The target was a DUF4258 domain-containing protein.

Target sequence: MNKIRFEVRSTLDVMIRTTEEYWELITELKHPIIKKYENEVKETLQDPDEVRVSKKDSTVFLYYKQYRRLKMRYICVLTKRLNSEGFIISAYLADKIKKGNIIWQKKS

Starting nanobody, numbered sequentially along its chain: QVQLVESGGGLVQPGGSLRLSCVASGFTFSNNINVFMGWFRQAPGKEREGLSLILARSGSVTSYSDSVKGRFTISRDNAKNTVYLQMNSLKPEDTAVYYCVAAFIYPGDVDNYWGQGTQVTVSS

Structure prediction before any mutation:
Amino acid sequence: MNKIRFEVRSTLDVMIRTTEEYWELITELKHPIIKKYENEVKETLQDPDEVRVSKKDSTVFLYYKQYRRLKMRYICVLTKRLNSEGFIISAYLADKIKKGNIIWQKKS
Amino acid sequence: QVQLVESGGGLVQPGGSLRLSCVASGFTFSNNINVFMGWFRQAPGKEREGLSLILARSGSVTSYSDSVKGRFTISRDNAKNTVYLQMNSLKPEDTAVYYCVAAFIYPGDVDNYWGQGTQVTVSS
Repeated sequence: MNKIRFEVRSTLDVMIRTTEEYWELITELKHPIIKKYENEVKETLQDPDEVRVSKKDSTVFLYYKQYRRLKMRYICVLTKRLNSEGFIISAYLADKIKKGNIIWQKKS
Repeated sequence: QVQLVESGGGLVQPGGSLRLSCVASGFTFSNNINVFMGWFRQAPGKEREGLSLILARSGSVTSYSDSVKGRFTISRDNAKNTVYLQMNSLKPEDTAVYYCVAAFIYPGDVDNYWGQGTQVTVSS
């Protein structure tokens, strides 16, 4: 495995990680705007507003958190779970939450 | 369009080794930054279990499931558009149908394409 860039315990009690190489792929090629929001990606995993599961793949979980300073846009962190651990497979900004089925929401 | 064909399964004694292959067609590993290749397995009466994922373009391995870590190795060959699973120190509990997957990542979801599966049986 490549060098771990970070690993956090998510709201679902899953250890979710990413590698230096894959984070570079996300921030340099896939979604460059995320480069300056690494801390917010971690925060979205640890303290999301909502978590959904993919309708197409029950091992894919979408963590959403809304940020006032991002014009009320969401950071979405897409993860894939292998047993008791998970991996970031994408992170991006979204205007709204539309994908997946709700499995967890933060209490008001 | 996207097709995955597994091979290399069979009967093996405990402690033995097998190498699974999965040939992909309809896309190329080198042209796709948004594709993970992987291996899953399903034993009778059990849920499908994810084993390992590899970035198709770079060949970087993301992880191994605890059940196979240290015994199984995922790899790929861009020239052959093929992903492999080297399985060592096989145990009876590794008996399952092994599936190759291509996971195409896009904003908000994943599109998965599966192979037909190849049977691996570990028995004395």

All structures and effects on binding described here were computed, and none was tested by experiment.

The first trial made the mutation D111E in CDR3, and predicted binding was far worse than for the starting template. The binder's D111 had formed a salt bridge with target K56. Glutamate kept the charge and added only a methylene, yet the complex could no longer be modeled reliably, which suggested that reach mattered as well as charge.

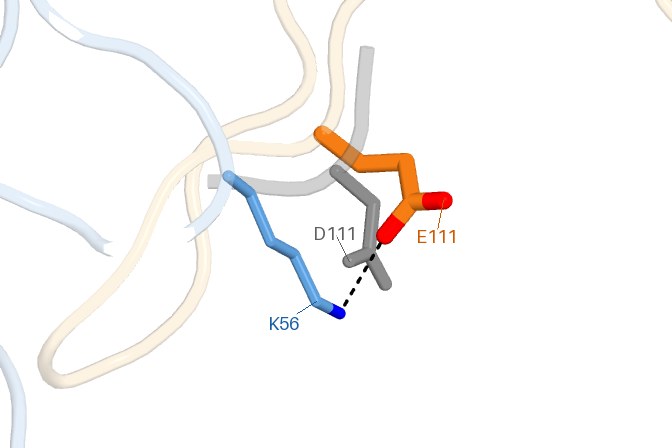
D111E beside target K56, with the old side chain in gray, the new one in orange and target residues in blue. In every panel, a dashed line is a polar contact in that particular model; a bond that most other predictions lack is treated as absent in the text.

D109W, also in CDR3, seemed to diminish predicted affinity greatly. The aspartate had hydrogen-bonded to target S54 and rested against K56. With tryptophan no dependable binding geometry emerged, perhaps because this polar site favored a compact carboxylate.

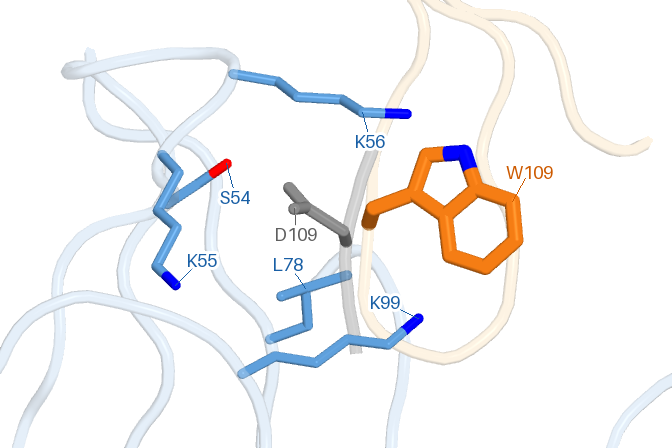
D109W with target S54, K55, K56, L78 and K99.

In comparison to the template, the binder carrying S60N in CDR2 showed a loss of computed affinity. Serine had hydrogen-bonded to target N2 and E21. The longer asparagine bonded to E21 and lay against it but gave up N2, apparently a poor exchange.

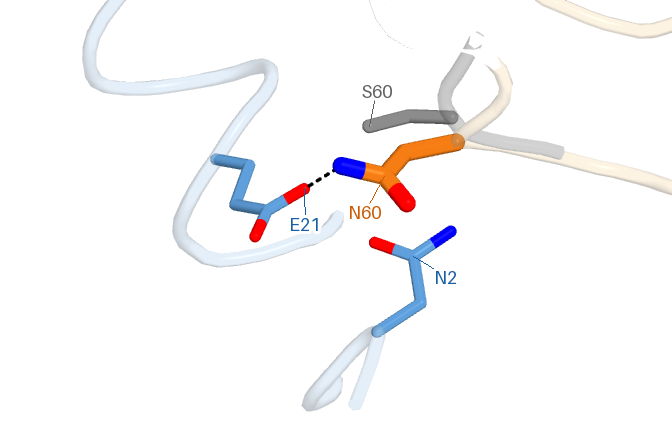
S60N with target N2 and E21.

Relative to the template, the CDR2 pair S60R and V61Y was predicted to bind worse. Arginine made a salt bridge with target E21 and a backbone hydrogen bond to N2. Where valine had only grazed target N2, tyrosine lay against T19, Y22 and F87, while the binder's T62 lost its contact with F87. The added contacts did not explain the decline, and neither mutation could be blamed alone.

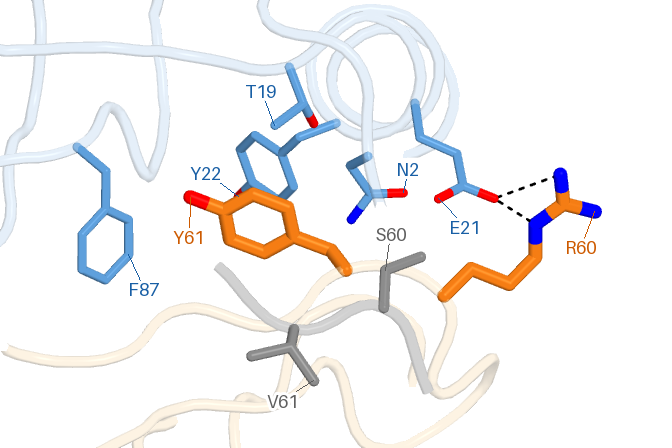
S60R and V61Y with target N2, T19, E21, Y22 and F87.

With V110L in CDR3, modeled binding came out far weaker than for the template. Valine had made a hydrophobic contact with target V60, whereas the leucine variant could not be placed with confidence. Since both are nonpolar, the likelier difficulty was size or shape.

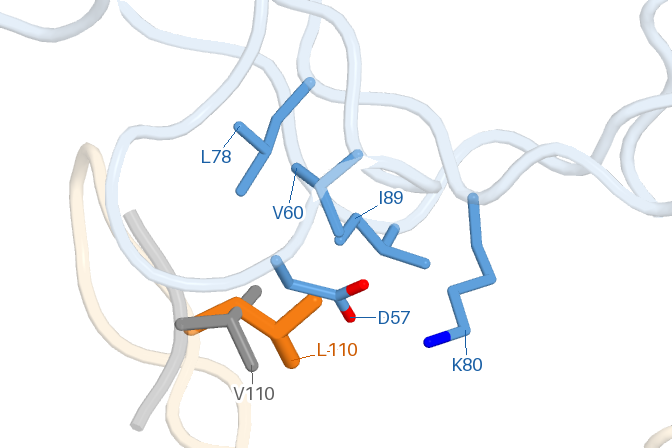
V110L with target D57, V60, L78, K80 and I89.

In terms of predicted binding, P107E in CDR3 made the binder superior to the template. Proline had leaned on target Y92. Glutamate kept that contact and also reached H31, while the binder's F36 gained a contact with target F87. The wider contact may have helped in this setting, although no salt bridge pointed to a role for the charge. This design became the template.

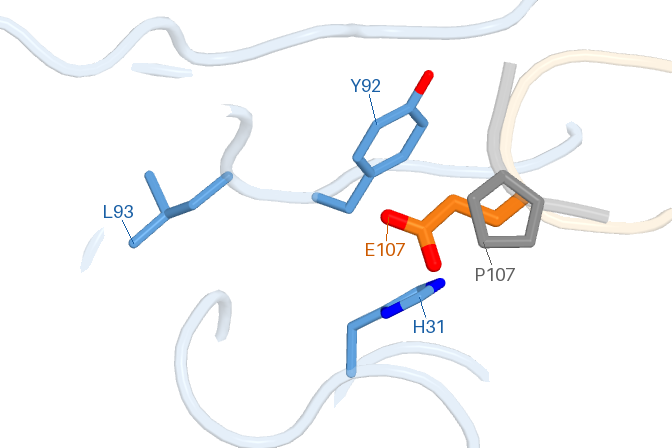
P107E with target H31, Y92 and L93.

The next trial, T62K in CDR2, was predicted to be equivalent to the template. Lysine preserved threonine's packing against target F87 and added a backbone hydrogen bond to R17, and the binder's V110 came against target D57. These additions brought no evident benefit, and threonine stayed.

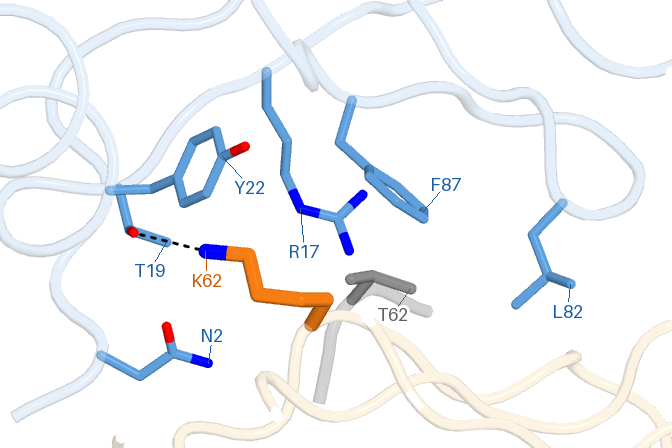
T62K with target residues including R17 and F87.

Together, D109S and N112R in CDR3 seemed to reduce modeled affinity sharply. The original side chains had hydrogen-bonded to target S54 and D57, respectively, and the variant gave no trustworthy complex. Removing an acid and adding a base near target K56 may have been unfavorable, but the two effects were not separated.

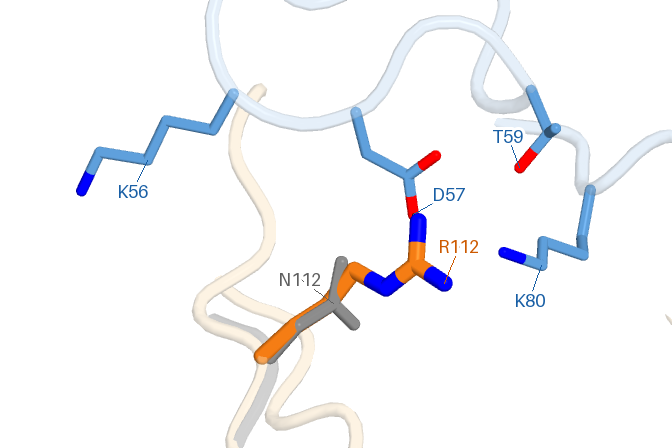
N112R with target K56, D57, T59 and K80.

Compared with the template, the binder carrying N34D in CDR1 showed essentially no change in predicted affinity. A hydrogen bond to target K30 became a salt bridge with added packing. Charged groups must shed water to pair, a cost that may have offset the attraction here. The template was unchanged.

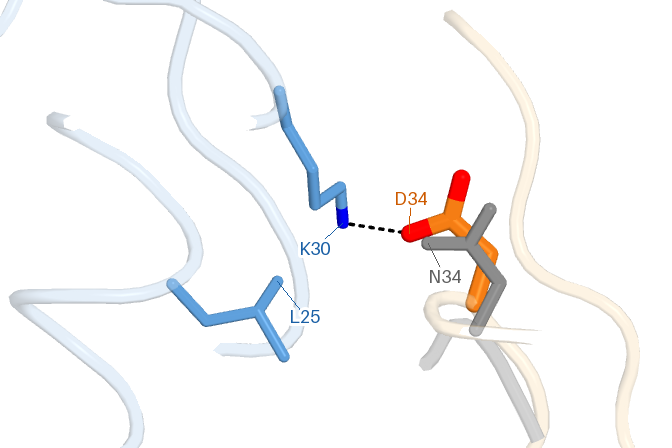
N34D with target L25 and K30.

Relative to the template, S58D in CDR2 with G108E in CDR3 was expected to bind worse. Serine's hydrogen bond to target E21 disappeared, and aspartate, possibly repelled by that acid, found no lasting partner. Glutamate pressed against target Y92 and K99, which glycine had only brushed, while the binder's Y106 lost its hydrogen bond to target K56. Either mutation could have been responsible.

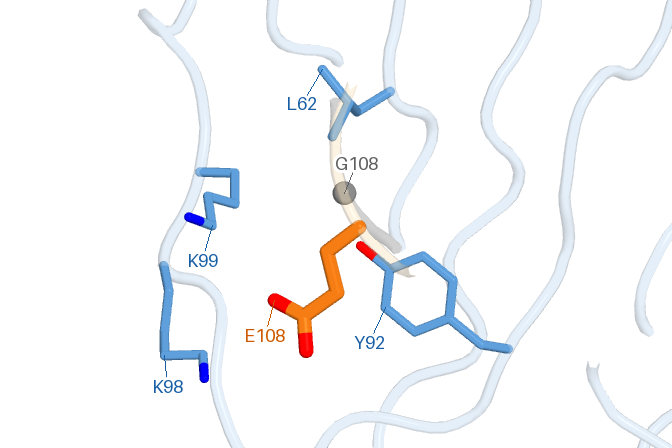
G108E with target L62, Y92, K98 and K99.

With R57Y in CDR2 and A103E in CDR3, computed binding came out stronger than for the template. Neither original residue had held a steady contact. Tyrosine just reached target L25, while glutamate packed against target K80 and formed a salt bridge with it, despite the nearby negative charge of target D57. The binder's framework D66 also gained a hydrogen bond to target S84. The new ion pair was a plausible contributor, but neither mutation was tried alone. Both were carried forward.

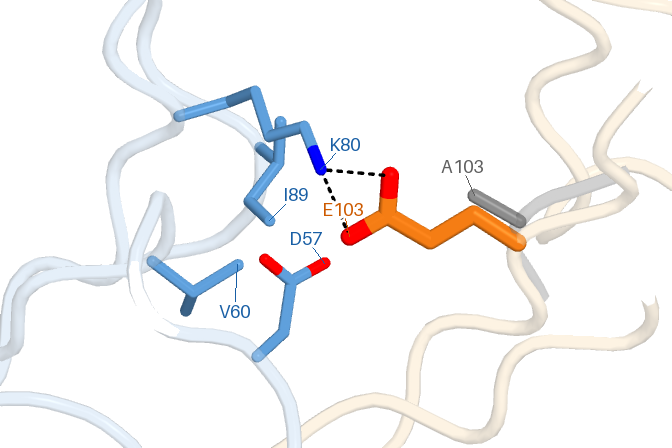
A103E with target D57, V60, K80 and I89.

As for predicted binding, L55F in CDR2 with E103Y in CDR3 left the binder on par with the template. Phenylalanine kept leucine's contact with target Y22 and extended to L25. Tyrosine still lay against target K80, giving up both the salt bridge and the like-charge encounter with target D57. Gains and losses may have canceled, and the pair was not kept.

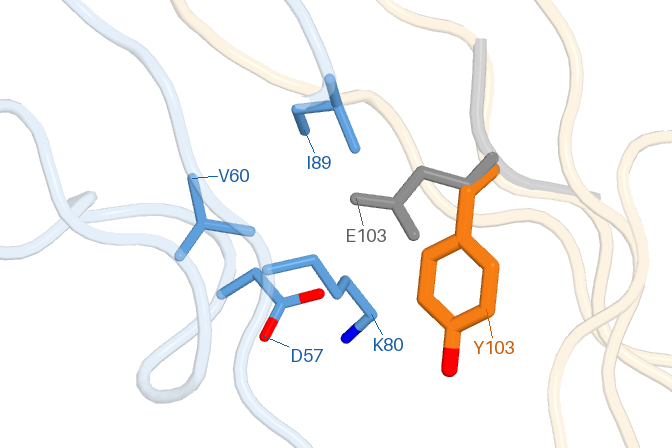
E103Y with target D57, V60, K80 and I89.

For V110Y, the prediction was far worse binding than the template's. Tyrosine retained valine's contacts with target D57 and V60 and reached S54, but hydrogen bonds were lost elsewhere, including those from binder N34 to target K30 and binder Y106 to target K56. As with leucine, extra bulk seemed to unsettle the wider interface.

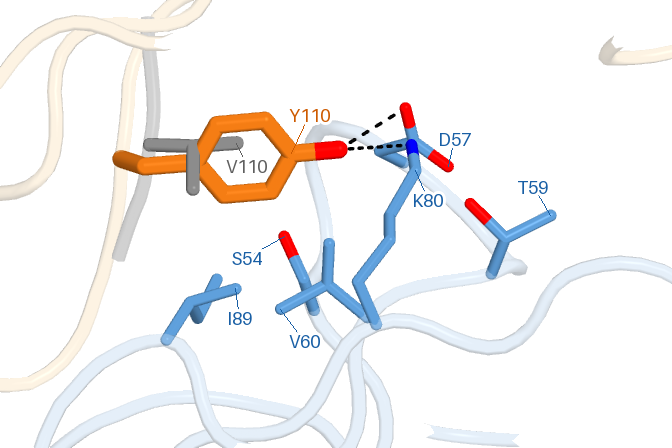
V110Y with target residues including S54, D57 and V60.

E107M seemed to leave computed affinity intact. Methionine lay against target H31 and Y92 just as glutamate had, which implied that this site did not need a negative charge. The template kept glutamate.

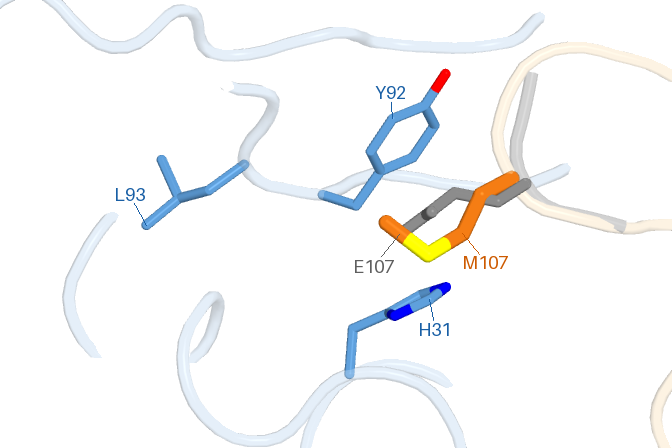
E107M with target H31, Y92 and L93.

In comparison to the template, the binder carrying N112Y showed a large loss of predicted affinity. Tyrosine maintained asparagine's hydrogen bond to target D57, added another to K80 and packed against K56 and D57. However, the binder's Y106 and D109 lost their hydrogen bonds to target K56 and S54, respectively. The ring apparently won its contacts at the expense of its neighbors in the loop.

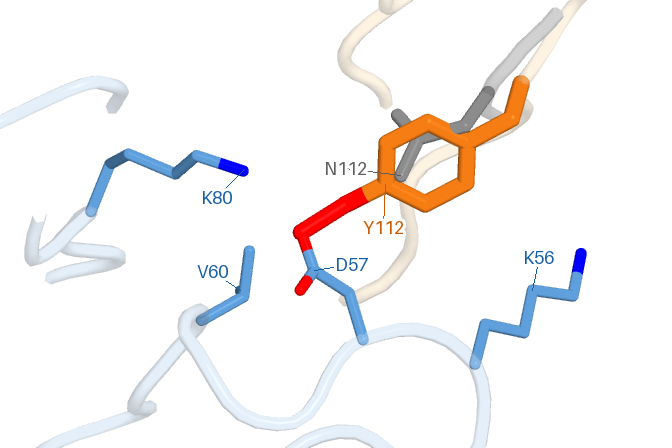
N112Y with target K56, D57, V60 and K80.

Against the same template, S60Y in CDR2 with I105Q in CDR3 was modeled as binding worse. Tyrosine lost serine's hydrogen bond to target E21 and only skimmed the surface, and the binder's S58 also let go of E21. Glutamine kept isoleucine's contact with target I89 and added a hydrogen bond to K30. The losses around E21 offered a possible reason, though the mutations were not tested apart.

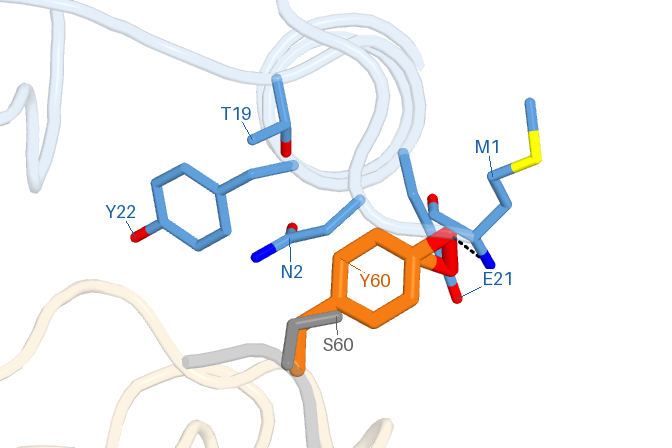
S60Y with target M1, N2, T19, E21 and Y22.

With N34D tried again, now on the template containing Y57 and E103, predicted binding came out stronger. The hydrogen bond to target K30 again became a salt bridge. This time the binder's I33 also settled against K30, its V61 and S63 replaced T62 against target F87, and its D66 no longer sat near the like-charged target E85. Because the same bridge had earlier brought no gain, the benefit presumably depended on the surrounding interface. The mutation joined the template.

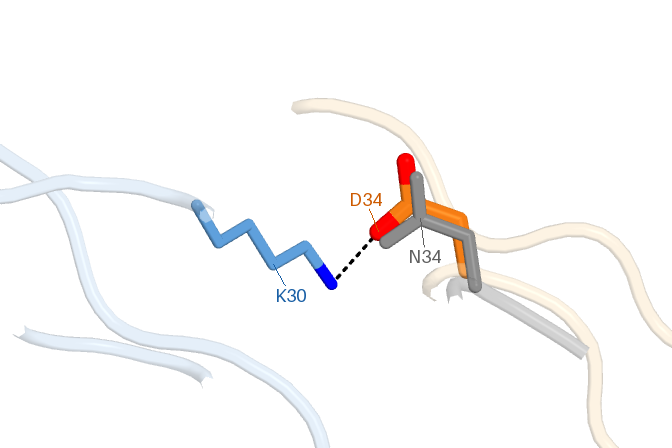
N34D with target K30.

In terms of modeled binding, the reversion E107P left the binder on par with the template. Proline held on to target Y92 and gave up H31, while the binder's T62 regained target F87 and made a backbone hydrogen bond to R17. The H31 contact thus appeared dispensable in this background, despite glutamate's earlier advantage. Glutamate was retained.

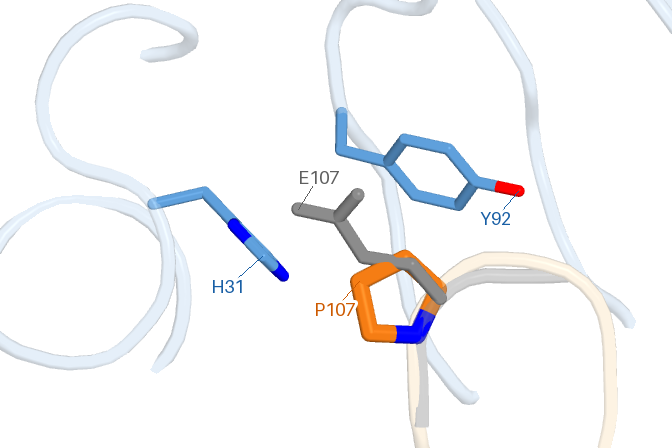
E107P with target H31 and Y92.

The trial of I33E in CDR1 gave far worse predicted binding than the template. Isoleucine had nestled against target L25, L29 and K30, whereas glutamate touched only L29. A carboxylate was probably ill suited to this leucine-rich helical surface, even with a lysine nearby, and the mutation was dropped.

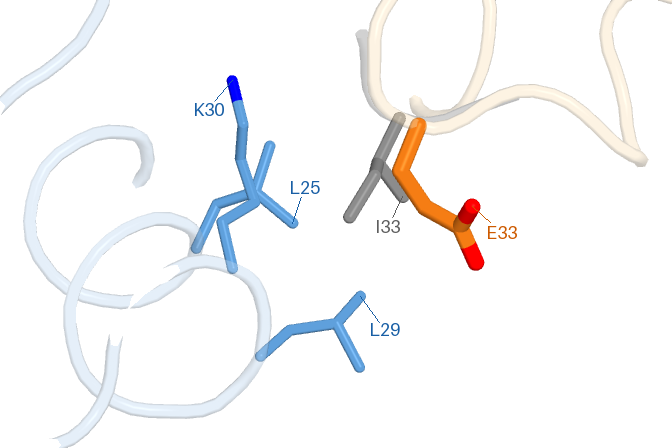
I33E with target L25, L29 and K30.

The best design carried N34D, R57Y, A103E and P107E. Its interface was modeled with confidence, and it was predicted to bind far better than the starting nanobody.

Final sequence: QVQLVESGGGLVQPGGSLRLSCVASGFTFSNNIDVFMGWFRQAPGKEREGLSLILAYSGSVTSYSDSVKGRFTISRDNAKNTVYLQMNSLKPEDTAVYYCVAEFIYEGDVDNYWGQGTQVTVSS

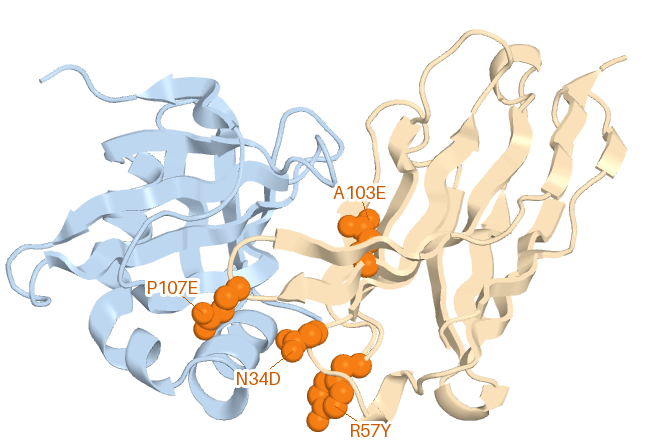
The final complex, with the target in pale blue, the binder in pale orange and the side chains changed from the start as orange spheres.

Overall, the predictions favored a binder that met the target's lysines with acids: D34 at K30, E103 at K80 and the short D111 at K56. The advantage of D34 depended on context, and E103 was judged only alongside other mutations. Nonpolar side chains covered the hydrophobic surfaces, with binder I33 on target L25 and L29, binder F36 on target Y22, F87 and I89, and binder L55 and Y57 on target Y22 and L25, respectively.

In CDR3, the predictions favored keeping the compact D109, V110 and N112 against target S54, V60 and D57, along with the hydrogen bond from binder Y106 to target K56. Binder position 107 was more permissive, with every residue tried there resting on target Y92. The changes to avoid were larger side chains at binder positions 109 to 112, an acid at 33, and replacement of the small serine at 60 beside target E21. New local contacts were no assurance of better predicted binding, particularly when existing hydrogen bonds were lost.